# Designing an antibody against a cold-shock protein

The target is a cold-shock protein from Hyphomicrobiales, possibly a single domain of it. Proteins of this family are small β-barrels that typically bind single-stranded nucleic acids.

Target sequence: MCKGTVKHYDGRKGVGIVIPDNGGKDLIIDIKALDRAGLGSPAIGQTLEFDVETDRHGREFAVSLRLT

The binder was an antibody Fv, starting from these heavy (VH) and light (VL) domains: VH: EVQLVESGPALVKPTQTLTLTCSFSGFSLSTSGLDVSWIRQPPGKALEWLALIDLDDSSNYITYSSSLKTRLTISKDTSKSQVVLTMTNMDPVDTATYYCAREDRSMTLFGGVFDLWGRGTLVTVSS VL: QPVLTQPPSASGTPGQRVTISCSGSSSNFRQAEVSWYQQVPGTAPKLLIYGNSDRPSGVPDRFSGSKSATSASLAISGLQSEDEADYYCAALVNLDSNEVVFGGGTKLTVL

Co-folded model of the target and the binder:
């Protein structure tokens, strides 16, 4: 269970960046995760709770998004 | 045929303004997620990205190379299927082949991928 | 500004497997998406690999891409004489940017 803040979201691309509260590395947030959670485009500065998943290339994603 | 064609002057004098046109055809502009970029390549040297414009009629999205942004203006006329790049204050170091290239944003998460390129147009800047 | 570093040259003989590396200069390279382009002299670049490892339609599967936290690699198996070209990697400067940076290019010679 992690919390973090949306740093950037590009609606043209359906992808953005979340800064985790624990000071870890930036995480990817994408439109697939937003859609699964029933959320619209996030605002910069919005806080979220999430789990972290890593893809086969070592990229880390915020998934199972929840409002705080 | 899906294609991009660059046009403009082959020779420009130092300090002049370069205007290049990218004419595109064979793909629909009503399909969202398409951008055009300009990319240049000095003879015998690496590729350098210059600018991007969203092809969607309802979008005004534009970005420029941070090092060249004060010299660049990109625009489009989708009714003519054209993208135009203007670069001011040309210098001999700006001699390069100039390409326009298409990006389909659906191909990757973050973009920056050029799946279709024009054949390029050589611009020589010399007195 | 991230720099993508490639060896200036590589070589192999027909039938060999060769690799070309692309090293990122920033800690954000782990999250980057790398693409690869082939440029036959006198022609425009052609996309070979996108999204670190995906091939567009029409690119033979003897071209493959891979990615680690600090580098990307293009591999060409079953090397052919027509593979003699310049190869460029590319990625966004940062994930919140649309600015693209290209590597310096690798000239591949087929001996």
């Amino acid at each position: 269970m992690c919390k973090g803040t949306v740093k950037h979201y590009d609606g043209r691309k359906g992808v953005g960046i979340v800064i985790p509260d624990n000071g870890g590395k930036d995480l990817i947030i994408d439109i697939k995760a937003l859609d699964r959670a029933g959320l619209g485009s996030p605002a910069i500065g919005q806080t979220l709770e999430f789990d972290v998943e890593t893809d086969r290339h070592g990229r880390e994603f915020a998934v199972s998004l929840r409002l705080t | 045929e899906v294609q991009l064609v660059e046009s403009g002057p082959a020779l420009v004098k130092p300090t002049q303004t370069l205007t290049l046109t990218c004419s595109f055809s064979g793909f629909s502009l009503s399909t969202s997620g398409l951008d055009v970029s300009w990319i240049r390549q000095p003879p015998g040297k690496a590729l350098e990205w210059l600018a991007l414009i969203d092809l969607d009629d309802s979008s005004n999205y534009i970005t420029y190379s941070s090092s060249l942004k004060t010299r660049l203006t990109i625009s489009k006329d989708t009714s003519k299927s054209q993208v135009v790049l203007t670069m001011t204050n040309m210098d001999p170091v700006d001699t390069a082949t100039y390409y326009c290239a298409r990006e389909d944003r659906s191909m990757t998460l973050f973009g920056g991928v050029f799946d279709l390129w024009g054949r390029g147009t050589l611009v020589t800047v010399s007195s | 500004q991230p720099v993508l570093t490639q060896p200036p040259s590589a070589s192999g003989t027909p039938g060999q497997r060769v690799t070309i590396s692309c090293s990122g200069s920033s800690s954000n390279f782990r999250q980057a998406e790398v693409s690869w382009y082939q440029q036959v002299p006198g022609t425009a670049p052609k996309l070979l690999i996108y999204g670190n490892s995906d091939r567009p339609s029409g690119v033979p599967d003897r071209f493959s891409g891979s990615k680690s936290a600090t580098s990307a690699s293009l591999a060409i198996s079953g090397l052919q004489s027509e593979d003699e070209a310049d190869y460029y990697c590319a990625a966004l400067v940062n994930l919140d940017s649309n600015e693209v940076v290209f590597g310096g290019g690798t000239k591949l010679t087929v001996l």

The site spanned a face of β-strands, including Val15, Ile17, Ile28, Arg59 and Phe61, and loops carrying Arg12, Lys13, Lys25, Asp26, Arg56 and His57. Antibody residues are labelled heavy or light and numbered sequentially along each chain; unlabelled residues belong to the target.

All structures and binding effects were computed, not measured. Each design was built from, and compared with, the best one so far, called the parent.

## Light S53D

Light S53D, in CDR-L2, was predicted to improve binding. The serine had only grazed Arg56 and His57, whereas the aspartate formed a salt bridge with Arg56. A negative charge beside this arginine probably turned a marginal contact into a useful one. This design became the parent.

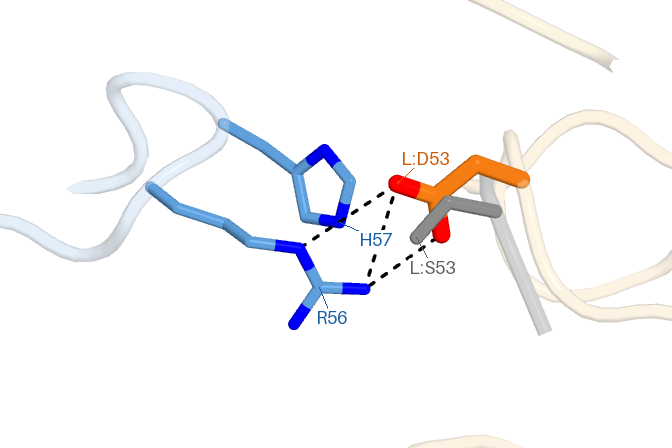
Light S53D beside Arg56 and His57, with the old side chain gray, the new one orange and target residues blue. Each close-up shows one of several predicted models, with close polar atoms joined by dashes; the text goes by what most predictions agree on, which may be fewer bonds.

## Heavy D54S and F110L

With heavy D54S and F110L, the antibody was predicted to bind worse. Heavy Ser54 in CDR-H2 gave up the aspartate's salt bridge with Arg12. In CDR-H3, heavy Leu110 kept the backbone hydrogen bond to Lys13 but lost the phenylalanine's packing against Val15, Ile17 and Ile28. Either loss could have been responsible, and the parent stood.

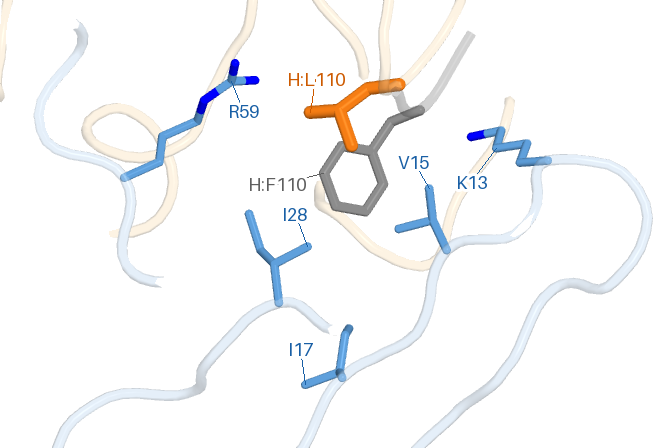
Heavy F110L with Lys13, Val15, Ile17, Ile28 and Arg59.

## Light R30I and N98D

Together, light R30I and N98D were predicted to improve binding. Light Arg30 in CDR-L1 had hydrogen-bonded to the Gly58 backbone but held its positive charge near Lys25; isoleucine removed that charge and rested against Gly58. In CDR-L3, light Asp98 replaced a hydrogen bond to Lys13 with salt bridges to Arg12 and Lys13, despite lying near the acidic Asp10. Both mutations plausibly suited this basic surface, and both were carried forward.

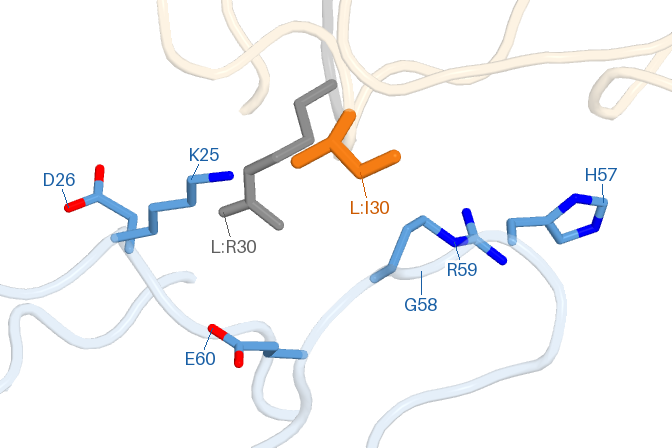
Light R30I with Lys25, Asp26 and the stretch from His57 to Glu60.

## Heavy L109N

Heavy L109N was predicted to impair binding severely. The CDR-H3 leucine had lain against Phe61, while the polar asparagine made only glancing contacts. Heavy Phe110 and light Leu95 also lost their packing on Ile17, suggesting that the leucine supported a wider hydrophobic cluster. It was retained.

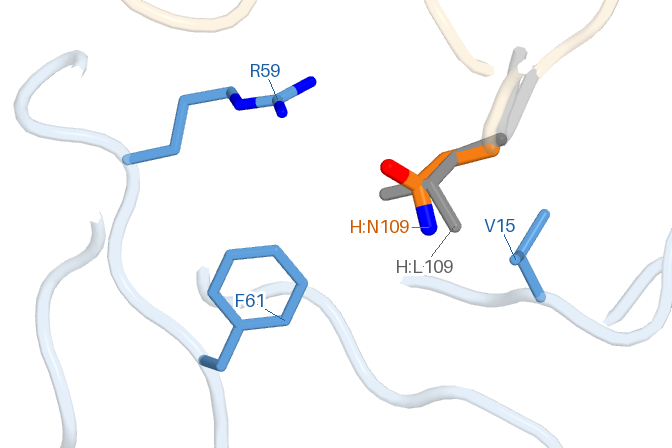
Heavy L109N near Val15, Arg59 and Phe61.

## Heavy D35F and R105Q, light G51L and D96Q

The design combining heavy D35F and R105Q with light G51L and D96Q was predicted to bind far worse and was dropped. Heavy Phe35 in CDR-H1 lost the aspartate's salt bridge to Arg12, heavy Gln105 traded contact with Arg12 for Lys13, and light Asp98 lost its bridge to Arg12 too. Light Leu51 engaged His57 more closely, and light Gln96 added Lys7 to the existing His8 contact. These gains apparently could not offset the weaker pairing around Arg12.

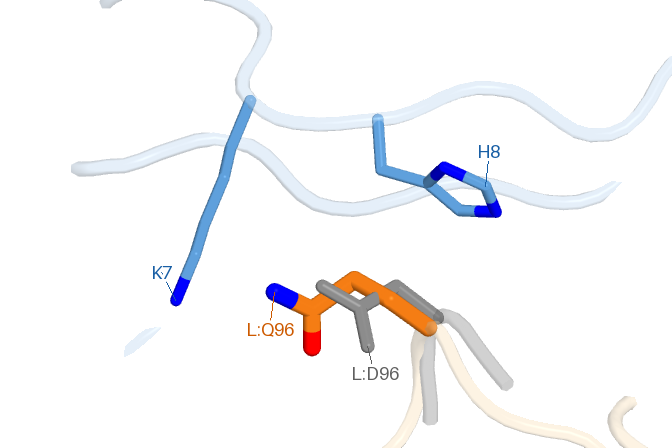
Light D96Q beside Lys7 and His8.

## Heavy R105I and light I30V

Pairing heavy R105I with light I30V was predicted to impair binding. Isoleucine removed a positive charge beside Arg12 and packed against Arg12 and Lys13, while valine preserved the Gly58 contact. Elsewhere, however, salt bridges from light Asp98 to Arg12 and light Asp54 to Arg56 disappeared. These indirect losses may have outweighed the relief of repulsion, and neither mutation was kept.

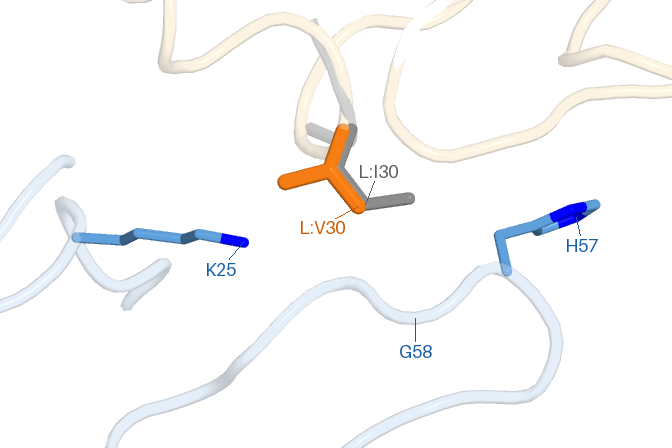
Light I30V near Lys25, His57 and Gly58.

## Heavy Y61P and light S97W

Heavy Y61P with light S97W was predicted to bind much worse. The CDR-H2 tyrosine had packed against Arg12, but proline made no lasting contact. Light Trp97 reached Ile17, where serine had only brushed Lys13, yet light Asp96 lost His8 and light Asp98 lost Arg12. Proline's rigidity or tryptophan's bulk may have disturbed the loops. The parent remained.

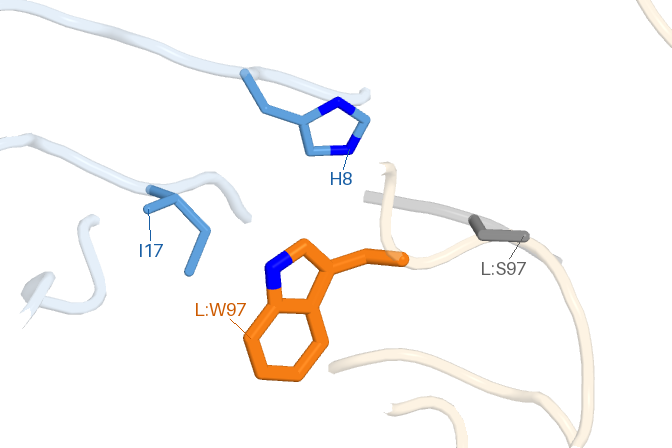
Light S97W with His8 and Ile17.

## Light Q31K and D98W

A large impairment of binding was predicted for light Q31K and D98W. Light Lys31 kept glutamine's hydrogen bond to the Asp26 backbone and added packing on Ile17 and Ile28, while heavy Phe110 lost Ile17. Light Trp98 lay against Lys13 but could not replace the aspartate's salt bridges. Both mutations made the antibody more positive, probably a poor match here, and both were discarded.

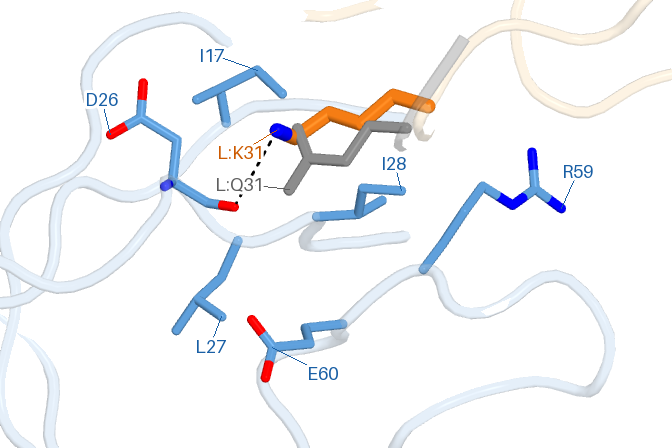
Light Q31K with Ile17, Asp26, Leu27, Ile28, Arg59 and Glu60.

## Heavy Y61H

On its own, heavy Y61H was predicted to leave binding about the same. Histidine packed against Arg12 as tyrosine had, and added a hydrogen bond to it. Such a bond may be worth little if it merely replaces one to water. The parent kept its tyrosine.

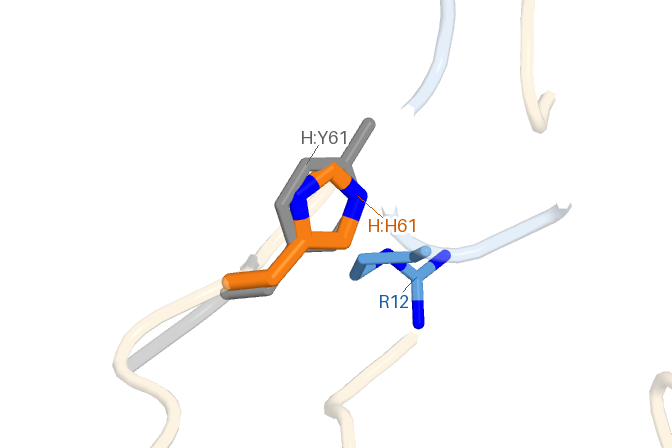
Heavy Y61H beside Arg12.

## Heavy Y61H, light N28S, Q31P and D53E

Combining heavy Y61H with light N28S, Q31P and D53E was predicted to impair binding greatly. Heavy His61 engaged Arg12 as before. Light Glu53 kept the Arg56 salt bridge and gained His57, which light Asn52 lost. In CDR-L1, light Ser28 lost faint contacts with Lys25 and Asp26, and light Pro31 lost the hydrogen bond to the Asp26 backbone. Proline cannot donate a hydrogen bond, making it a plausible but unconfirmed cause. The design was set aside.

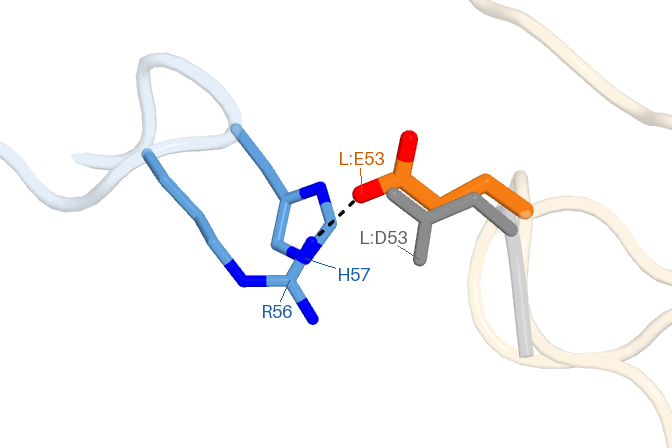
Light D53E beside Arg56 and His57.

## Heavy Y61D and L109W, light Q31N and N52D

Heavy Y61D and L109W plus light Q31N and N52D gave a design predicted to bind far worse. Heavy Asp61 gained a salt bridge with Arg12, heavy Trp109 covered Asp30 as well as Phe61, and light Asn31 bonded to the Asp26 and Glu60 backbones. Light Asp52 abandoned His57 for Arg59, which lost its bridge to light Glu33 and lay near the similarly charged light Lys67. These mixed changes did not clearly explain so large an effect. None was adopted.

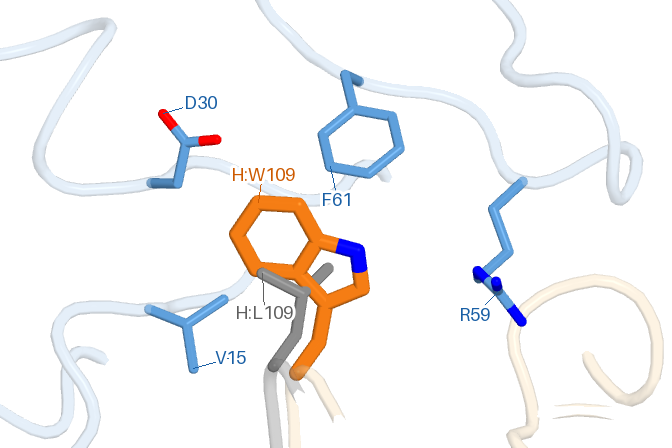
Heavy L109W with Val15, Asp30, Arg59 and Phe61.

## Heavy D35W, Y61E, R105E and F110V

Binding was predicted to be much worse with heavy D35W, Y61E, R105E and F110V. Heavy Glu105 turned a like-charge contact with Arg12 into a salt bridge, but heavy Trp35 and light Asp98 lost their bridges to it, and heavy Glu61 fell out of contact. Heavy Val110, like leucine earlier, held the Lys13 backbone bond without packing on the hydrophobic patch. The new charge pair seemingly could not repay these losses, so the parent stayed.

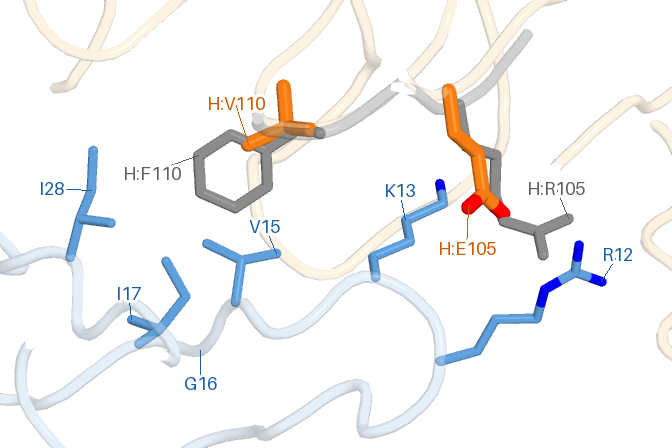
Heavy F110V and R105E with Arg12, Lys13, Val15, Gly16, Ile17 and Ile28.

## Light G51H

Light G51H was predicted to make little difference to binding. Glycine had scarcely met His57, whereas histidine packed against it and hydrogen-bonded to Arg59. The contacts did not reveal why this brought no benefit, and the glycine stayed.

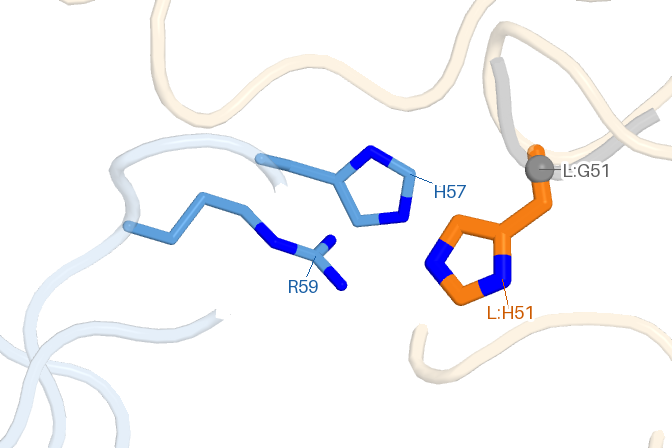
Light G51H beside His57 and Arg59.

## Light L92W

The light L92W design was predicted to bind worse. The CDR-L3 leucine had just brushed Lys13, and tryptophan made no steady target contact. Heavy Phe110 lost Ile17 while heavy Leu109 gained Ile28, so the bulky ring may have acted indirectly by shifting CDR-H3. Leucine was kept.

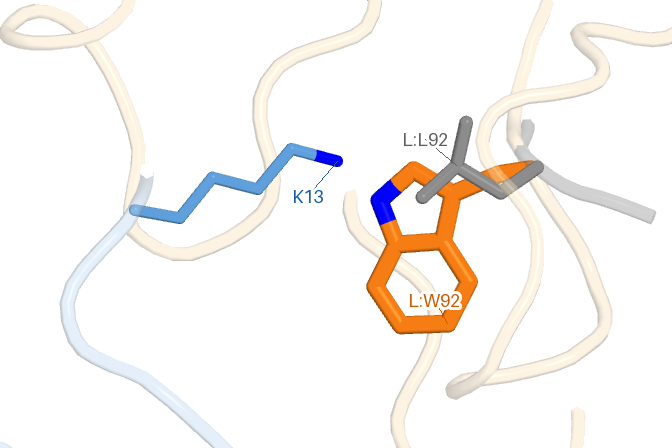
Light L92W near Lys13.

## Heavy Y61H and E103D, light Q31N and P56A

Heavy Y61H and E103D with light Q31N and P56A were predicted to improve binding. Heavy His61 again added its hydrogen bond to Arg12, and light Asn31 kept the Asp26 backbone bond with less packing than glutamine. Heavy position 103 and light position 56 made no steady target contact before or after. Since heavy Y61H alone had been neutral, the contacts left the gain unexplained. All four mutations entered the new parent.

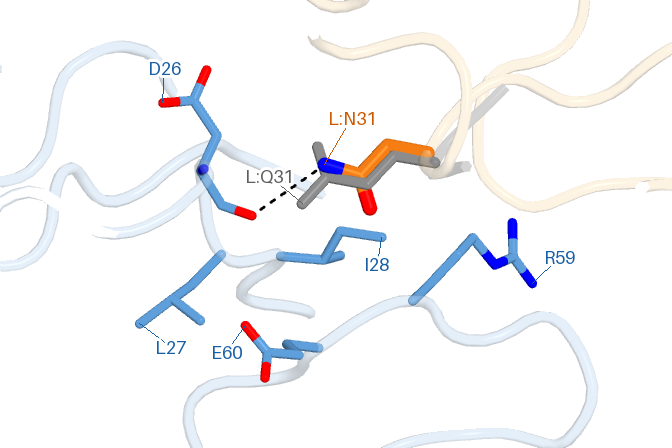
Light Q31N with Asp26, Leu27, Ile28, Arg59 and Glu60.

## Light N31W

Light N31W was predicted to impair binding. Tryptophan lay against Asp26 and Arg59 but gave up the hydrogen bond to the Asp26 backbone, and heavy Phe110 again lost Ile17. A compact hydrogen-bond donor apparently fitted better than a large ring, and asparagine remained.

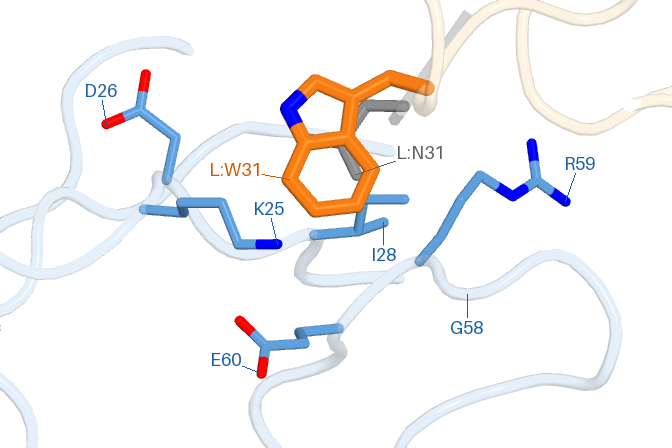
Light N31W with Lys25, Asp26, Ile28, Gly58, Arg59 and Glu60.

## Heavy D54Y and S59N, light N28G and L92M

With heavy D54Y and S59N and light N28G and L92M, binding was predicted to be far worse. Heavy Tyr54 replaced a salt bridge to Arg12 with packing, heavy Asp35 also lost its bridge, and heavy Phe110 lost Ile17. Heavy Asn59 and light Met92 stayed marginal, while light Gly28 lost its slight contacts. Stripping acidic partners from Arg12 was a likely contributor, and the design was not kept.

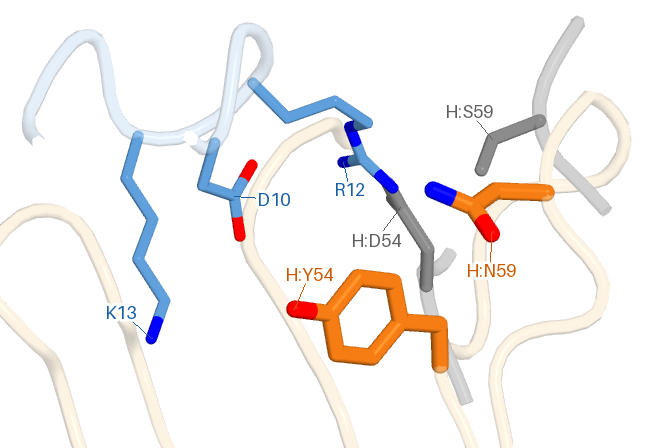
Heavy D54Y and S59N with Asp10, Arg12 and Lys13.

## The best design

The best design carried heavy Y61H and E103D and light R30I, Q31N, S53D, P56A and N98D. It was predicted to bind far better than the starting antibody, with a confidently modelled interface.

Its sequence: VH: EVQLVESGPALVKPTQTLTLTCSFSGFSLSTSGLDVSWIRQPPGKALEWLALIDLDDSSNHITYSSSLKTRLTISKDTSKSQVVLTMTNMDPVDTATYYCARDDRSMTLFGGVFDLWGRGTLVTVSS VL: QPVLTQPPSASGTPGQRVTISCSGSSSNFINAEVSWYQQVPGTAPKLLIYGNDDRASGVPDRFSGSKSATSASLAISGLQSEDEADYYCAALVNLDSDEVVFGGGTKLTVL

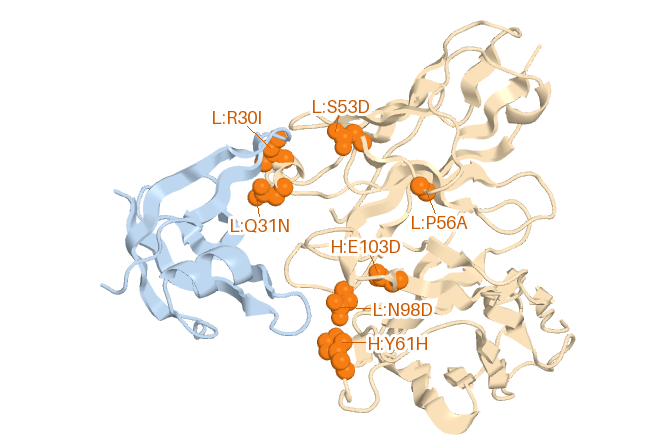
The final complex, with the target pale blue, the antibody pale orange and side chains that differ from the start as orange spheres.

## What this target wants from a binder

The predictions favored acidic partners for the basic loops: aspartates at heavy 35, heavy 54 and light 98 around Arg12, with light Asp98 also reaching Lys13, and tyrosine or histidine at heavy 61 alongside. Light Asp53 and Asp54 paired with Arg56, and light Glu33 with Arg59. Of these acids, only light Asp53 was tested in isolation.

On the strand face, they favored hydrophobic side chains: heavy Leu109 against Phe61, heavy Phe110 across Val15, Ile17 and Ile28, and light Leu95 on Ile17. CDR-L1 was best served by an uncharged isoleucine at light 30 and an amide at light 31 bonding to the Asp26 backbone.

The predictions argued against asparagine at heavy 109, tryptophan at light 31 or 92, and combinations that shrank heavy Phe110, introduced prolines or cost Arg12 its existing salt bridges. Extra contacts alone did not reliably improve predicted binding, especially when established ones were lost nearby.